Side-chain changes in a minibinder against an Alicyclobacillus contaminans repeat protein

The target is a homing endonuclease associated repeat-containing protein from Alicyclobacillus contaminans, possibly a single domain of it.

Target sequence: MPKQVNRERLEASLAALREFAEKIGHWPSIREWNAYAKDHDAMAAVTITRRMRMKWTEVGKQLGFETPTEQDCINALREAAAVYPGLSVGDYEKWRANHPDRPNANAMLLMFGTWNAAKEKAGISLQAPHVHVISDEDMIRALKLCAEACGPSFGMRQYREWKMAHPEHPSLAAICMRFGTWNAAKQRAGLTVSPHGGARKRKNRRKNTGK

The site spans several helices and loops, mixing nonpolar residues such as V89, L109, A173 and M177 with basic ones such as R31, K55, R157 and R160. The binder has 94 residues, with four strands and two helices.

Starting binder: MEILDAAVIEDPDEEGMAYLAIFARGIEDPEEVEEELEEYLKEVFDEEVEVRVIFNEDYYGEGSYLIEVLIKIEEEDYDKLLDESVEFLESYDS

Predicted structure:
């Protein structure tokens, strides 16, 4: 009896998923589906992919929804590049917020391998490949700019949110790994630090590939 | 997938809040990884967990992703958080 109930729930979830995809006009992202499923007592995307033993995009194909073609990706890149010259991944996703039916940046990466390869295929201008060590000065500059926007006592969450709106600046992770702790990073930038969690040491553990 | 680097950092402004950062390469479906790691860690720690998987080339170059985990746990569990997350991701069939 539980196996039959679970099969019936999967079938109902797939029917709801098909209906939802038809309503919104595109194959939903995992996040879009999970938000809908939560409110409609349907299986989360990860449960669906595990039960069907296939990736989320393959579920879409099986339900009759098309995946992006190479030409679809090229067209989207060209359209976004008309708005954002030198089109970064962040620029593309910002543009795509108003074009949700267009392929996401991950589709570009899977299709073409790298962001610059995708841009090259689309014939749009390349930024020089960013292969350099992010300097301490780059990180300190970002912290100071965040302080100007948020006040000098901003925390990790505020930087993380600020950085999402300013994709040209280093990640929170990069800064914390470089300076060891959040407070150490802010001290290097000459900013106010929290008196409660000051110089707490992080544990830094690097794992080998293939473990 | 390939784990490039990982660290757990305590948030000094939120008591007990840990920020785990993992840089990885070879992620085929970042939203799937995001959801599966989140569900796994919620089960392991019995805590609310926020996981984000973000395309990020600023530190480890082309094709890399940043995996961020925010979770409220005691400092004695930071090694467990790191180990459980990295082992999950290394065994992940992506």
């Amino acid at each position: 009896m539980p196996k039959q109930v679970n099969r019936e729930r999967l079938e109902a979830s797939l029917a709801a998923l098909r209906e939802f995809a038809e309503k919104i006009g595109h194959w939903p992202s995992i996040r879009e589906w999970n938000a809908y499923a939560k409110d409609h007592d349907a299986m989360a995307a990860v449960t669906i992919t595990r039960r069907m033993r296939m990736k989320w995009t393959e579920v879409g194909k099986q339900l009759g929804f098309e995946t992006p073609t190479e030409q679809d990706c090229i067209n989207a890149l060209r359209e976004a590049a008309a708005v954002y010259p030198g089109l970064s991944v962040g620029d593309y996703e910002k543009w795509r917020a108003n074009h949700p039916d267009r392929p996401n940046a991950n589709a570009m990466l899977l299709m073409f391998g790298t962001w610059n390869a995708a841009k090259e295929k689309a014939g749009i201008s390349l930024q020089a490949p960013h292969v350099h060590v992010i300097s301490d000065e780059d990180m300190i500059r970002a912290l100071k700019l965040c302080a100007e926007a948020c006040g000098p006592s901003f925390g990790m969450r505020q930087y993380r949110e600020w950085k999402m709106a300013h994709p040209e600046h280093p990640s929170l992770a990069a800064i914390c790994m470089r300076f060891g702790t959040w407070n150490a990073a802010k001290q290097r930038a000459g900013l106010t630090v929290s008196p409660h969690g000051g110089a707490r040491k992080r544990k830094n553990r690097r794992k080998n590939t293939g473990k | 997938m390939e784990i490039l680097d990982a660290a757990v950092i305590e948030d000094p402004d939120e008591e007990g809040m840990a920020y785990l950062a993992i840089f990885a390469r070879g992620i085929e479906d970042p939203e799937e990884v995001e959801e599966e790691l989140e569900e796994y860690l919620k089960e392991v720690f019995d805590e609310e967990v926020e996981v984000r998987v973000i395309f990020n080339e600023d530190y480890y170059g082309e094709g890399s992703y940043l995996i961020e985990v925010l979770i409220k746990i005691e400092e004695e569990d930071y090694d467990k958080l790191l180990d459980e997350s990295v082992e999950f991701l290394e065994s992940y069939d992506s």

All structures and binding outcomes here come from a prediction model, and none is measured in the lab. Each candidate is compared with the parent, the best design so far. Changes always refer to the binder.

1. D5E with E62R scores above the parent and is carried forward. On strand 1, D5 only grazes target M177, while the longer E5 rests against target M177 and N204 and forms a salt bridge with R202. Loop residue 62 gives up its contact with target T114, and binder D83 gains a salt bridge to target K203. Glutamate's extra reach is a plausible benefit, though neither change is tested alone.

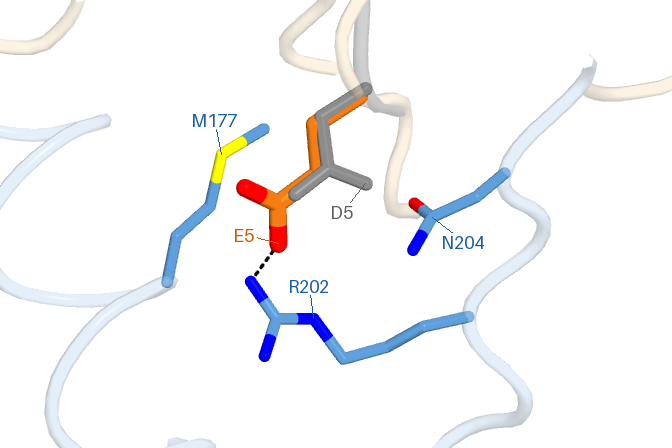
D5E near target M177, R202 and N204, with the old binder laid onto the new pose, the old side chain gray, the new one orange and target residues blue. Here and below, any dashes link polar atoms that lie close in one sampled model; some don't hold up in repeat predictions, and the text doesn't count them.

2. Y78V is computed to be unfavorable. Neither tyrosine nor valine at this helix 2 position holds a contact with the target. The salt bridge from binder D83 to target K203 disappears, while binder E35 gains contact with target I30. Any effect is probably indirect.

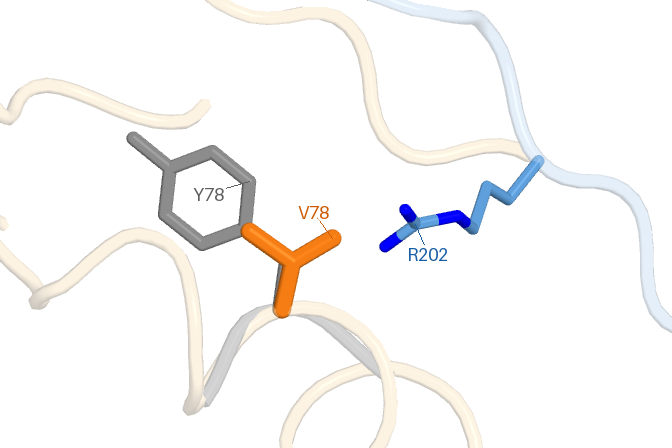
Y78V near target R202, with the old binder laid onto the new pose.

3. P30I scores above the parent and takes its place. The helix 1 proline has no lasting contact in the parent, whereas isoleucine lies against target N106 and hydrogen-bonds to it through the backbone. Removing proline frees a backbone NH, which may explain this. The pose shifts: binder D29 and E31 gain hydrogen bonds to target N106 and N104, respectively, while salt bridges to target R200, R202 and K203 are lost.

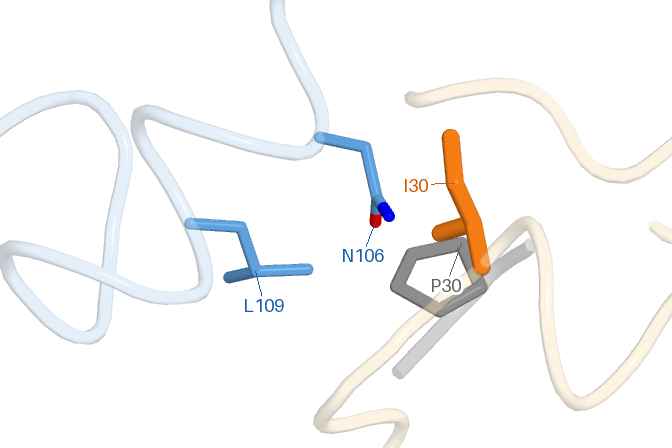
P30I near target N106 and L109, with the old binder laid onto the new pose.

4. E32D, Y65P and E68M together score far below the parent. The model cannot place this binder with confidence. In the parent, E32 on helix 1 pairs with target K55, and on strand 4, Y65 leans on target L109 and E68 pairs with target R160. Shortening one acid, removing another and putting proline in a strand could each contribute.

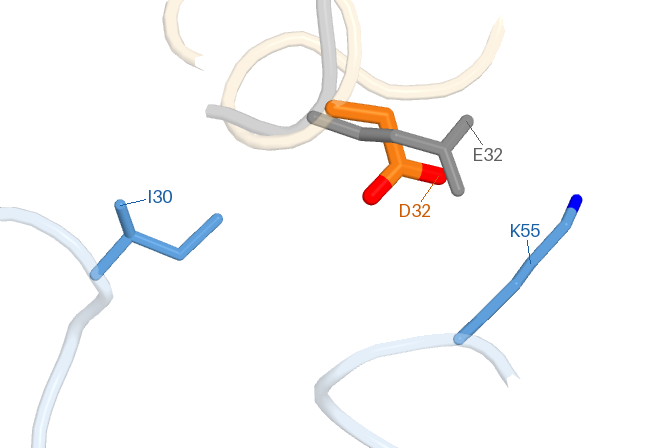
E32D near target I30 and K55, with the variant laid onto the parent's pose.

5. I9L is computed to be unfavorable. Both isomers contact target C176 from strand 1, but with leucine, binder Y19 loses its hydrogen bond to the backbone of target A173, and binder A21 loses contact with that alanine. The different branching may disturb how neighboring strand 2 sits.

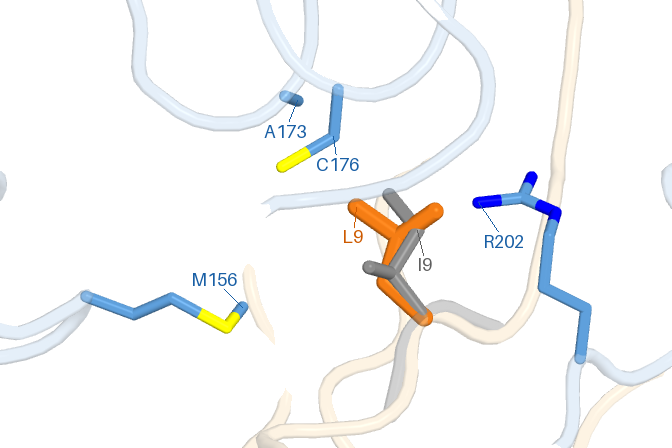
I9L among target M156, A173, C176 and R202.

6. A6E scores below the parent. Either residue at this strand 1 position only skims the target. The pose moves, giving binder V8 and E10 backbone hydrogen bonds to target K201 and A199, while binder F55 leaves target A105 and L109. The new bonds apparently do not repay the lost nonpolar packing.

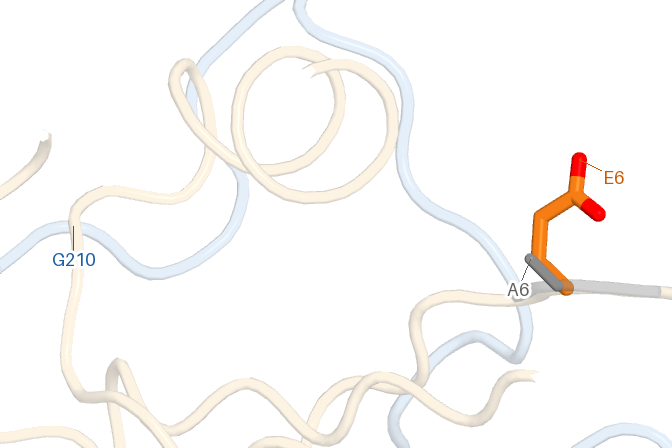
A6E near target G210.

7. E31G is computed to be strongly unfavorable. The helix 1 glutamate lies against target I30 and N106 and hydrogen-bonds to N104, whereas glycine only brushes target I30. The binder shifts, and its D29 and I30 lose their hydrogen bonds to target N106. The glutamate appears to hold this end of the helix in place.

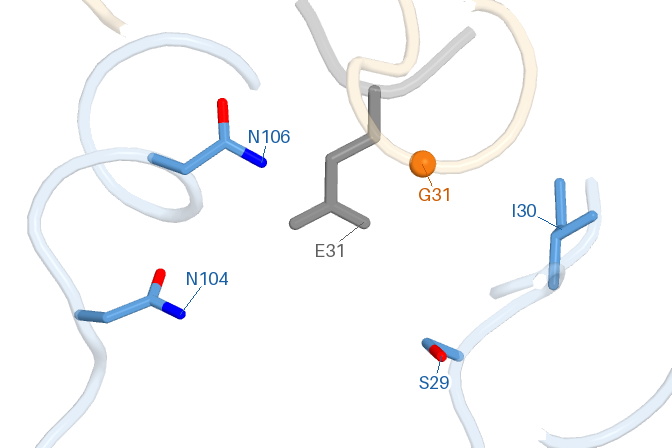
E31G near target S29, I30, N104 and N106.

8. The combination of I9F, D11N and E28L scores above the parent and is adopted. The larger F9 keeps strand 1's contact with target C176 and extends it to M177 and G180. In the loops, N11 meets target M156 as the aspartate does, and position 28 stays marginal beside target L109 and L110. Binder D13 trades its hydrogen bond to target S194 for bonds to W182 and the M156 backbone. The ring's broader coverage is a likely contributor, but it is not isolated.

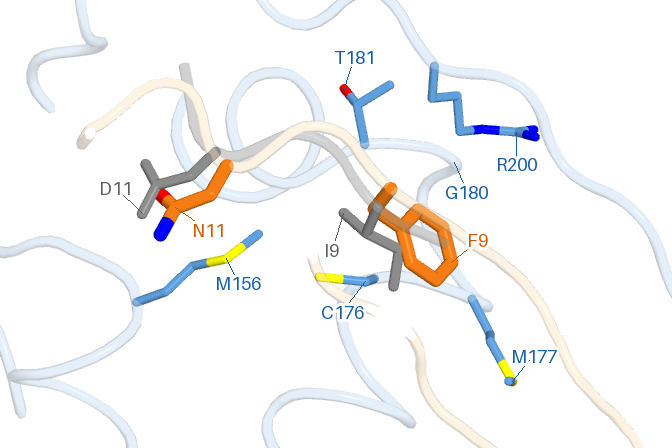
I9F and D11N near target M156, C176, M177 and G180.

9. N11M, D13S and E14Y, all in one loop, score below the parent. M11 still touches target M156. S13 bonds to target S194 in place of the aspartate's partners, W182 and the M156 backbone. Y14 lies along target G155 and R157 but cannot keep the glutamate's salt bridge to R157. Losing the loop's acids probably outweighs the added bulk.

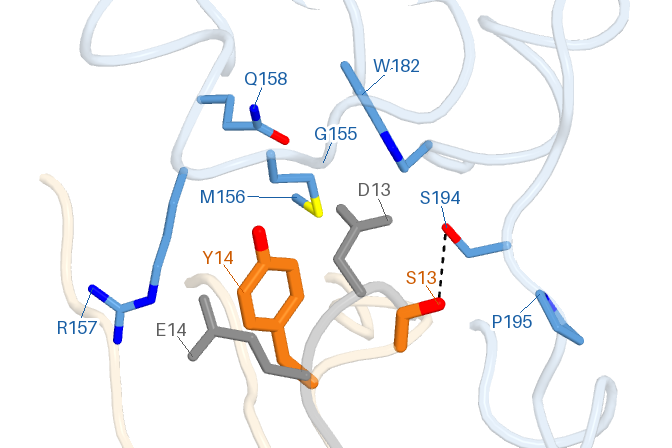
D13S and E14Y near target G155, M156, R157, W182 and S194.

10. D13I with F55Q is computed to be strongly unfavorable. Isoleucine keeps the loop's contact with target G155, but its side chain cannot hydrogen-bond, and the links to target M156 and W182 go. On strand 3, F55 covers target V89, A105 and L109, while the polar glutamine finds no stable partner. The pose shifts, and either loss could be responsible.

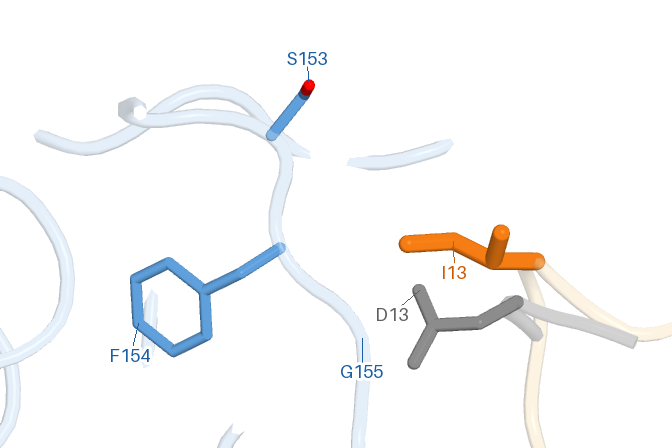
D13I near target S153, F154 and G155, with the old binder laid onto the new pose.

11. E31R scores far below the parent. The helix 1 glutamate hydrogen-bonds to target N104 and to the backbone of target I30 and R31, whereas arginine holds no contact. The binder moves, and its D29 leaves target N106 and L110. A site that presumably offers hydrogen-bond donors, beside a target arginine, seems poorly suited to a long cation.

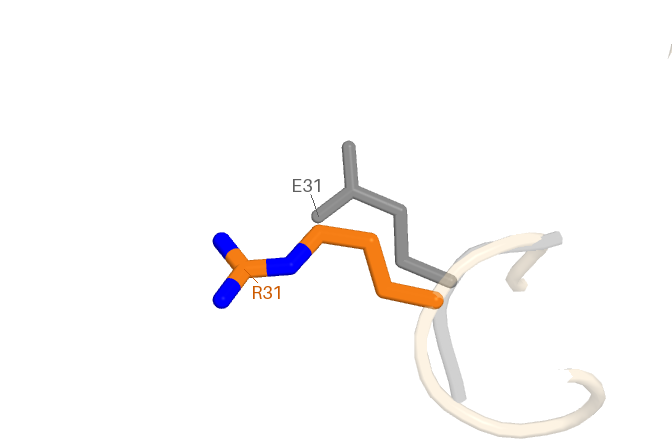
E31R, with the old binder laid onto the new pose and no target residue close enough to draw.

12. E15L scores level with the parent and is not kept. The loop glutamate only grazes target H196, and leucine makes no lasting contact, so little seems to depend on this side chain.

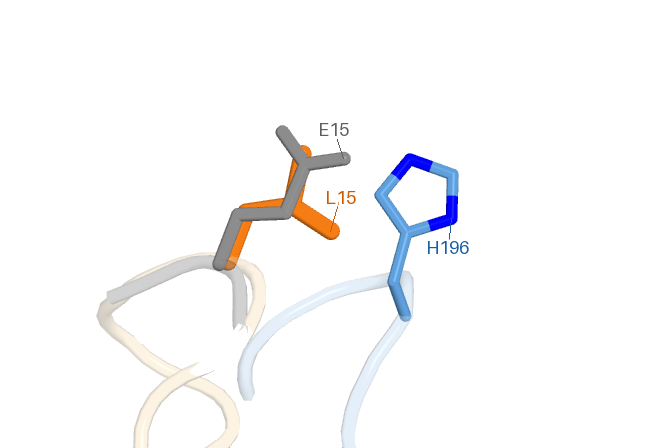
E15L near target H196.

13. E57R is computed to be strongly unfavorable. In the loop after strand 3, E57 sits against target S88 and V89 and hydrogen-bonds to the V89 backbone. Arginine loses all of this, the pose shifts, and binder D29 and I30 lose their hydrogen bonds to target N106. The carboxylate likely accepts a bond from a backbone NH, a role arginine's side chain cannot fill.

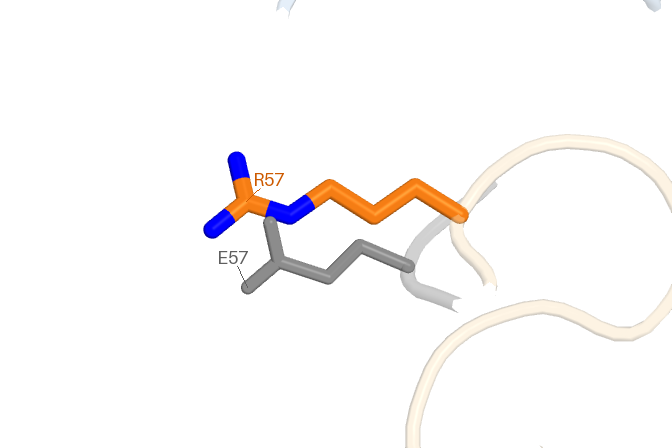
E57R, with the old binder laid onto the new pose and no target residue close enough to draw.

14. E75P is computed to be neutral, and the parent stays. This helix 2 glutamate has only a glancing contact with target K201, so its loss apparently costs little.

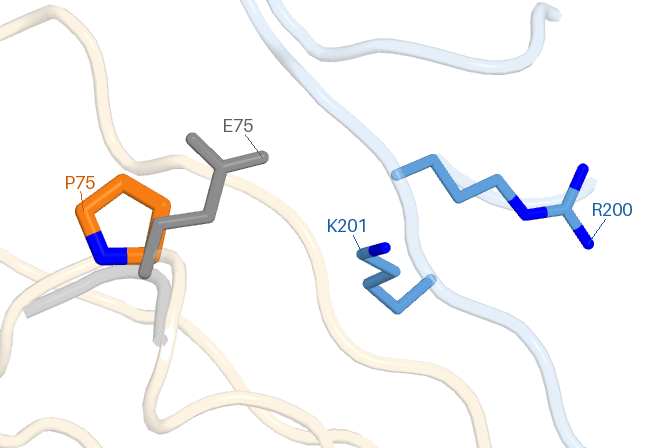
E75P near target R200 and K201.

15. E35D with E68L scores far below the parent. On helix 1, the shorter D35 keeps hydrogen bonds to target N34 and the V46 backbone but no longer reaches A45. On strand 4, leucine forfeits the salt bridge to target R160. Binder D13 also loses its bond to target W182. Both candidates that replace E68 fare badly, which suggests its charge matters, although both carry other changes.

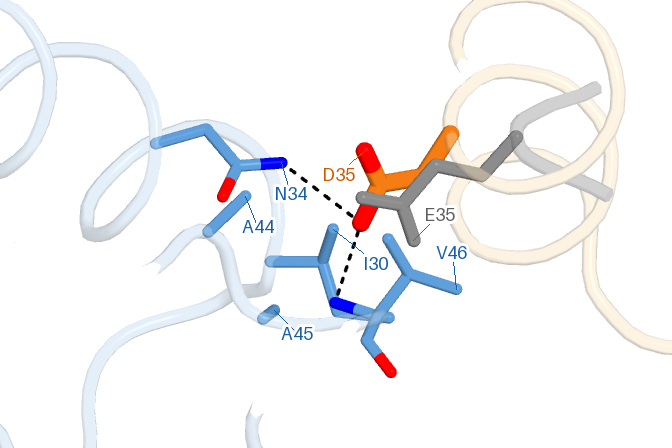
E35D among target I30, N34, A44, A45 and V46.

16. E15L, E39K and L82R together are computed to be unfavorable. L15 now touches target H196, and position 82 on helix 2 has no steady partner before or after. On helix 1, K39 puts a positive charge near target R50, and binder E35 loses its bonds to the backbone of target A45 and V46. Since E15L alone is neutral, repulsion at position 39 is a reasonable suspect.

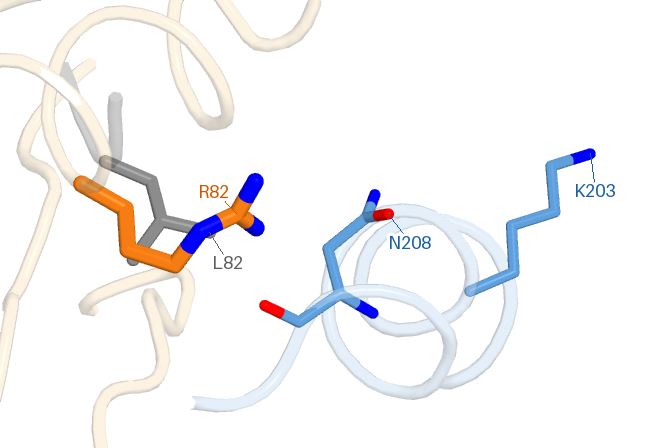
L82R near target K203 and N208.

17. E31M, E34D and E90R score below the parent. In a shifted pose, M31 on helix 1 meets target T57, P68 and A107 and makes a backbone hydrogen bond to N106, but the glutamate's bonds are gone. Nearby, D34 loses the salt bridge to target R31. Position 90 on helix 2 stays out of contact. The new packing seems not to replace the polar interactions.

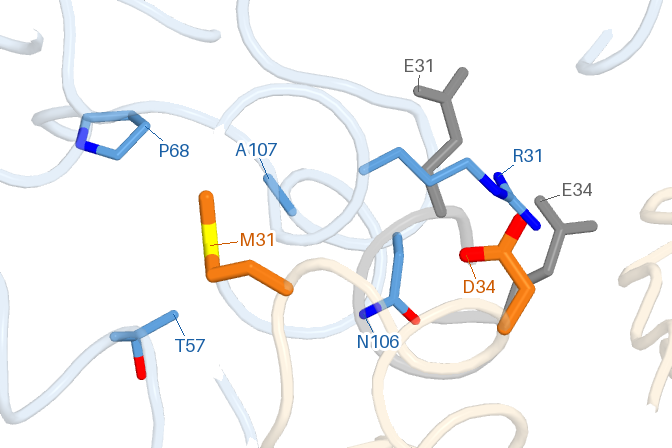
E31M and E34D near target R31, T57, P68, N106 and A107, with the old binder laid onto the new pose.

18. E32Q scores about even with the parent and is not kept. The neutral amide gives up helix 1's salt bridge to target K55, and target R50 switches partners from binder E36 to E39. The K55 pairing looks dispensable, so its loss alone is unlikely to explain candidate 4.

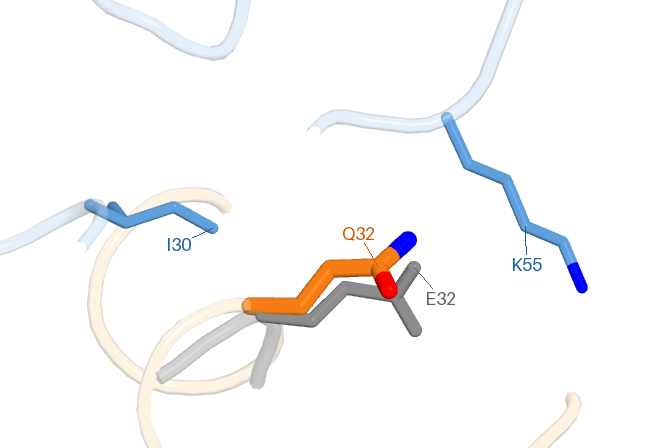
E32Q near target I30 and K55.

The best design is candidate 8, carrying D5E, I9F, D11N, E28L, P30I and E62R. It scores far above the start, and its predicted interface is confident.

Final binder: MEILEAAVFENPDEEGMAYLAIFARGILDIEEVEEELEEYLKEVFDEEVEVRVIFNEDYYGRGSYLIEVLIKIEEEDYDKLLDESVEFLESYDS

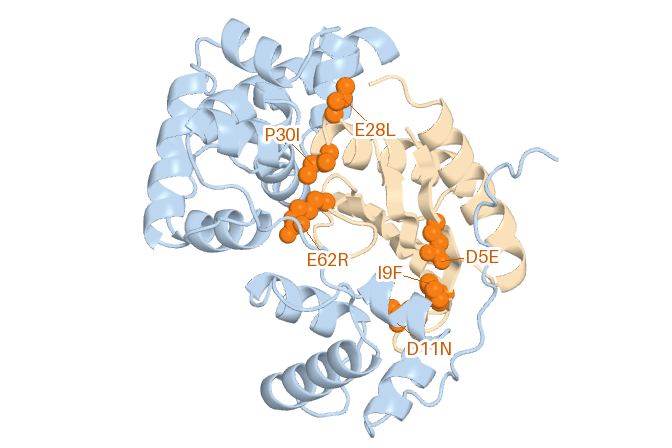
The final complex, with the target pale blue, the binder pale orange and side chains that differ from the start shown as orange spheres.

Against this target, the predictions favor acidic side chains that reach its backbone and polar groups. The clearest cases are binder E31, at target I30, R31 and N104, and binder E57, at target V89. Combined changes also point, less firmly, to keeping binder D13 at target M156 and W182, E35 at target A45 and V46, and E14, E34 and E68 opposite target R157, R31 and R160, respectively.

The favored nonpolar contacts place binder F9, Y19, A21 and F23 over the patch formed by target A173, C176 and M177, and binder F55 over target V89, A105 and L109. At binder position 30, isoleucine is preferred to proline, with its backbone bonded to target N106.

The predictions argue against arginine at binder positions 31 and 57, glycine at 31, leucine at 9, glutamate at 6, valine at 78 and, tentatively, a positive charge near target R50. Binder positions 15, 32 and 75 can each lose their charge with little computed effect.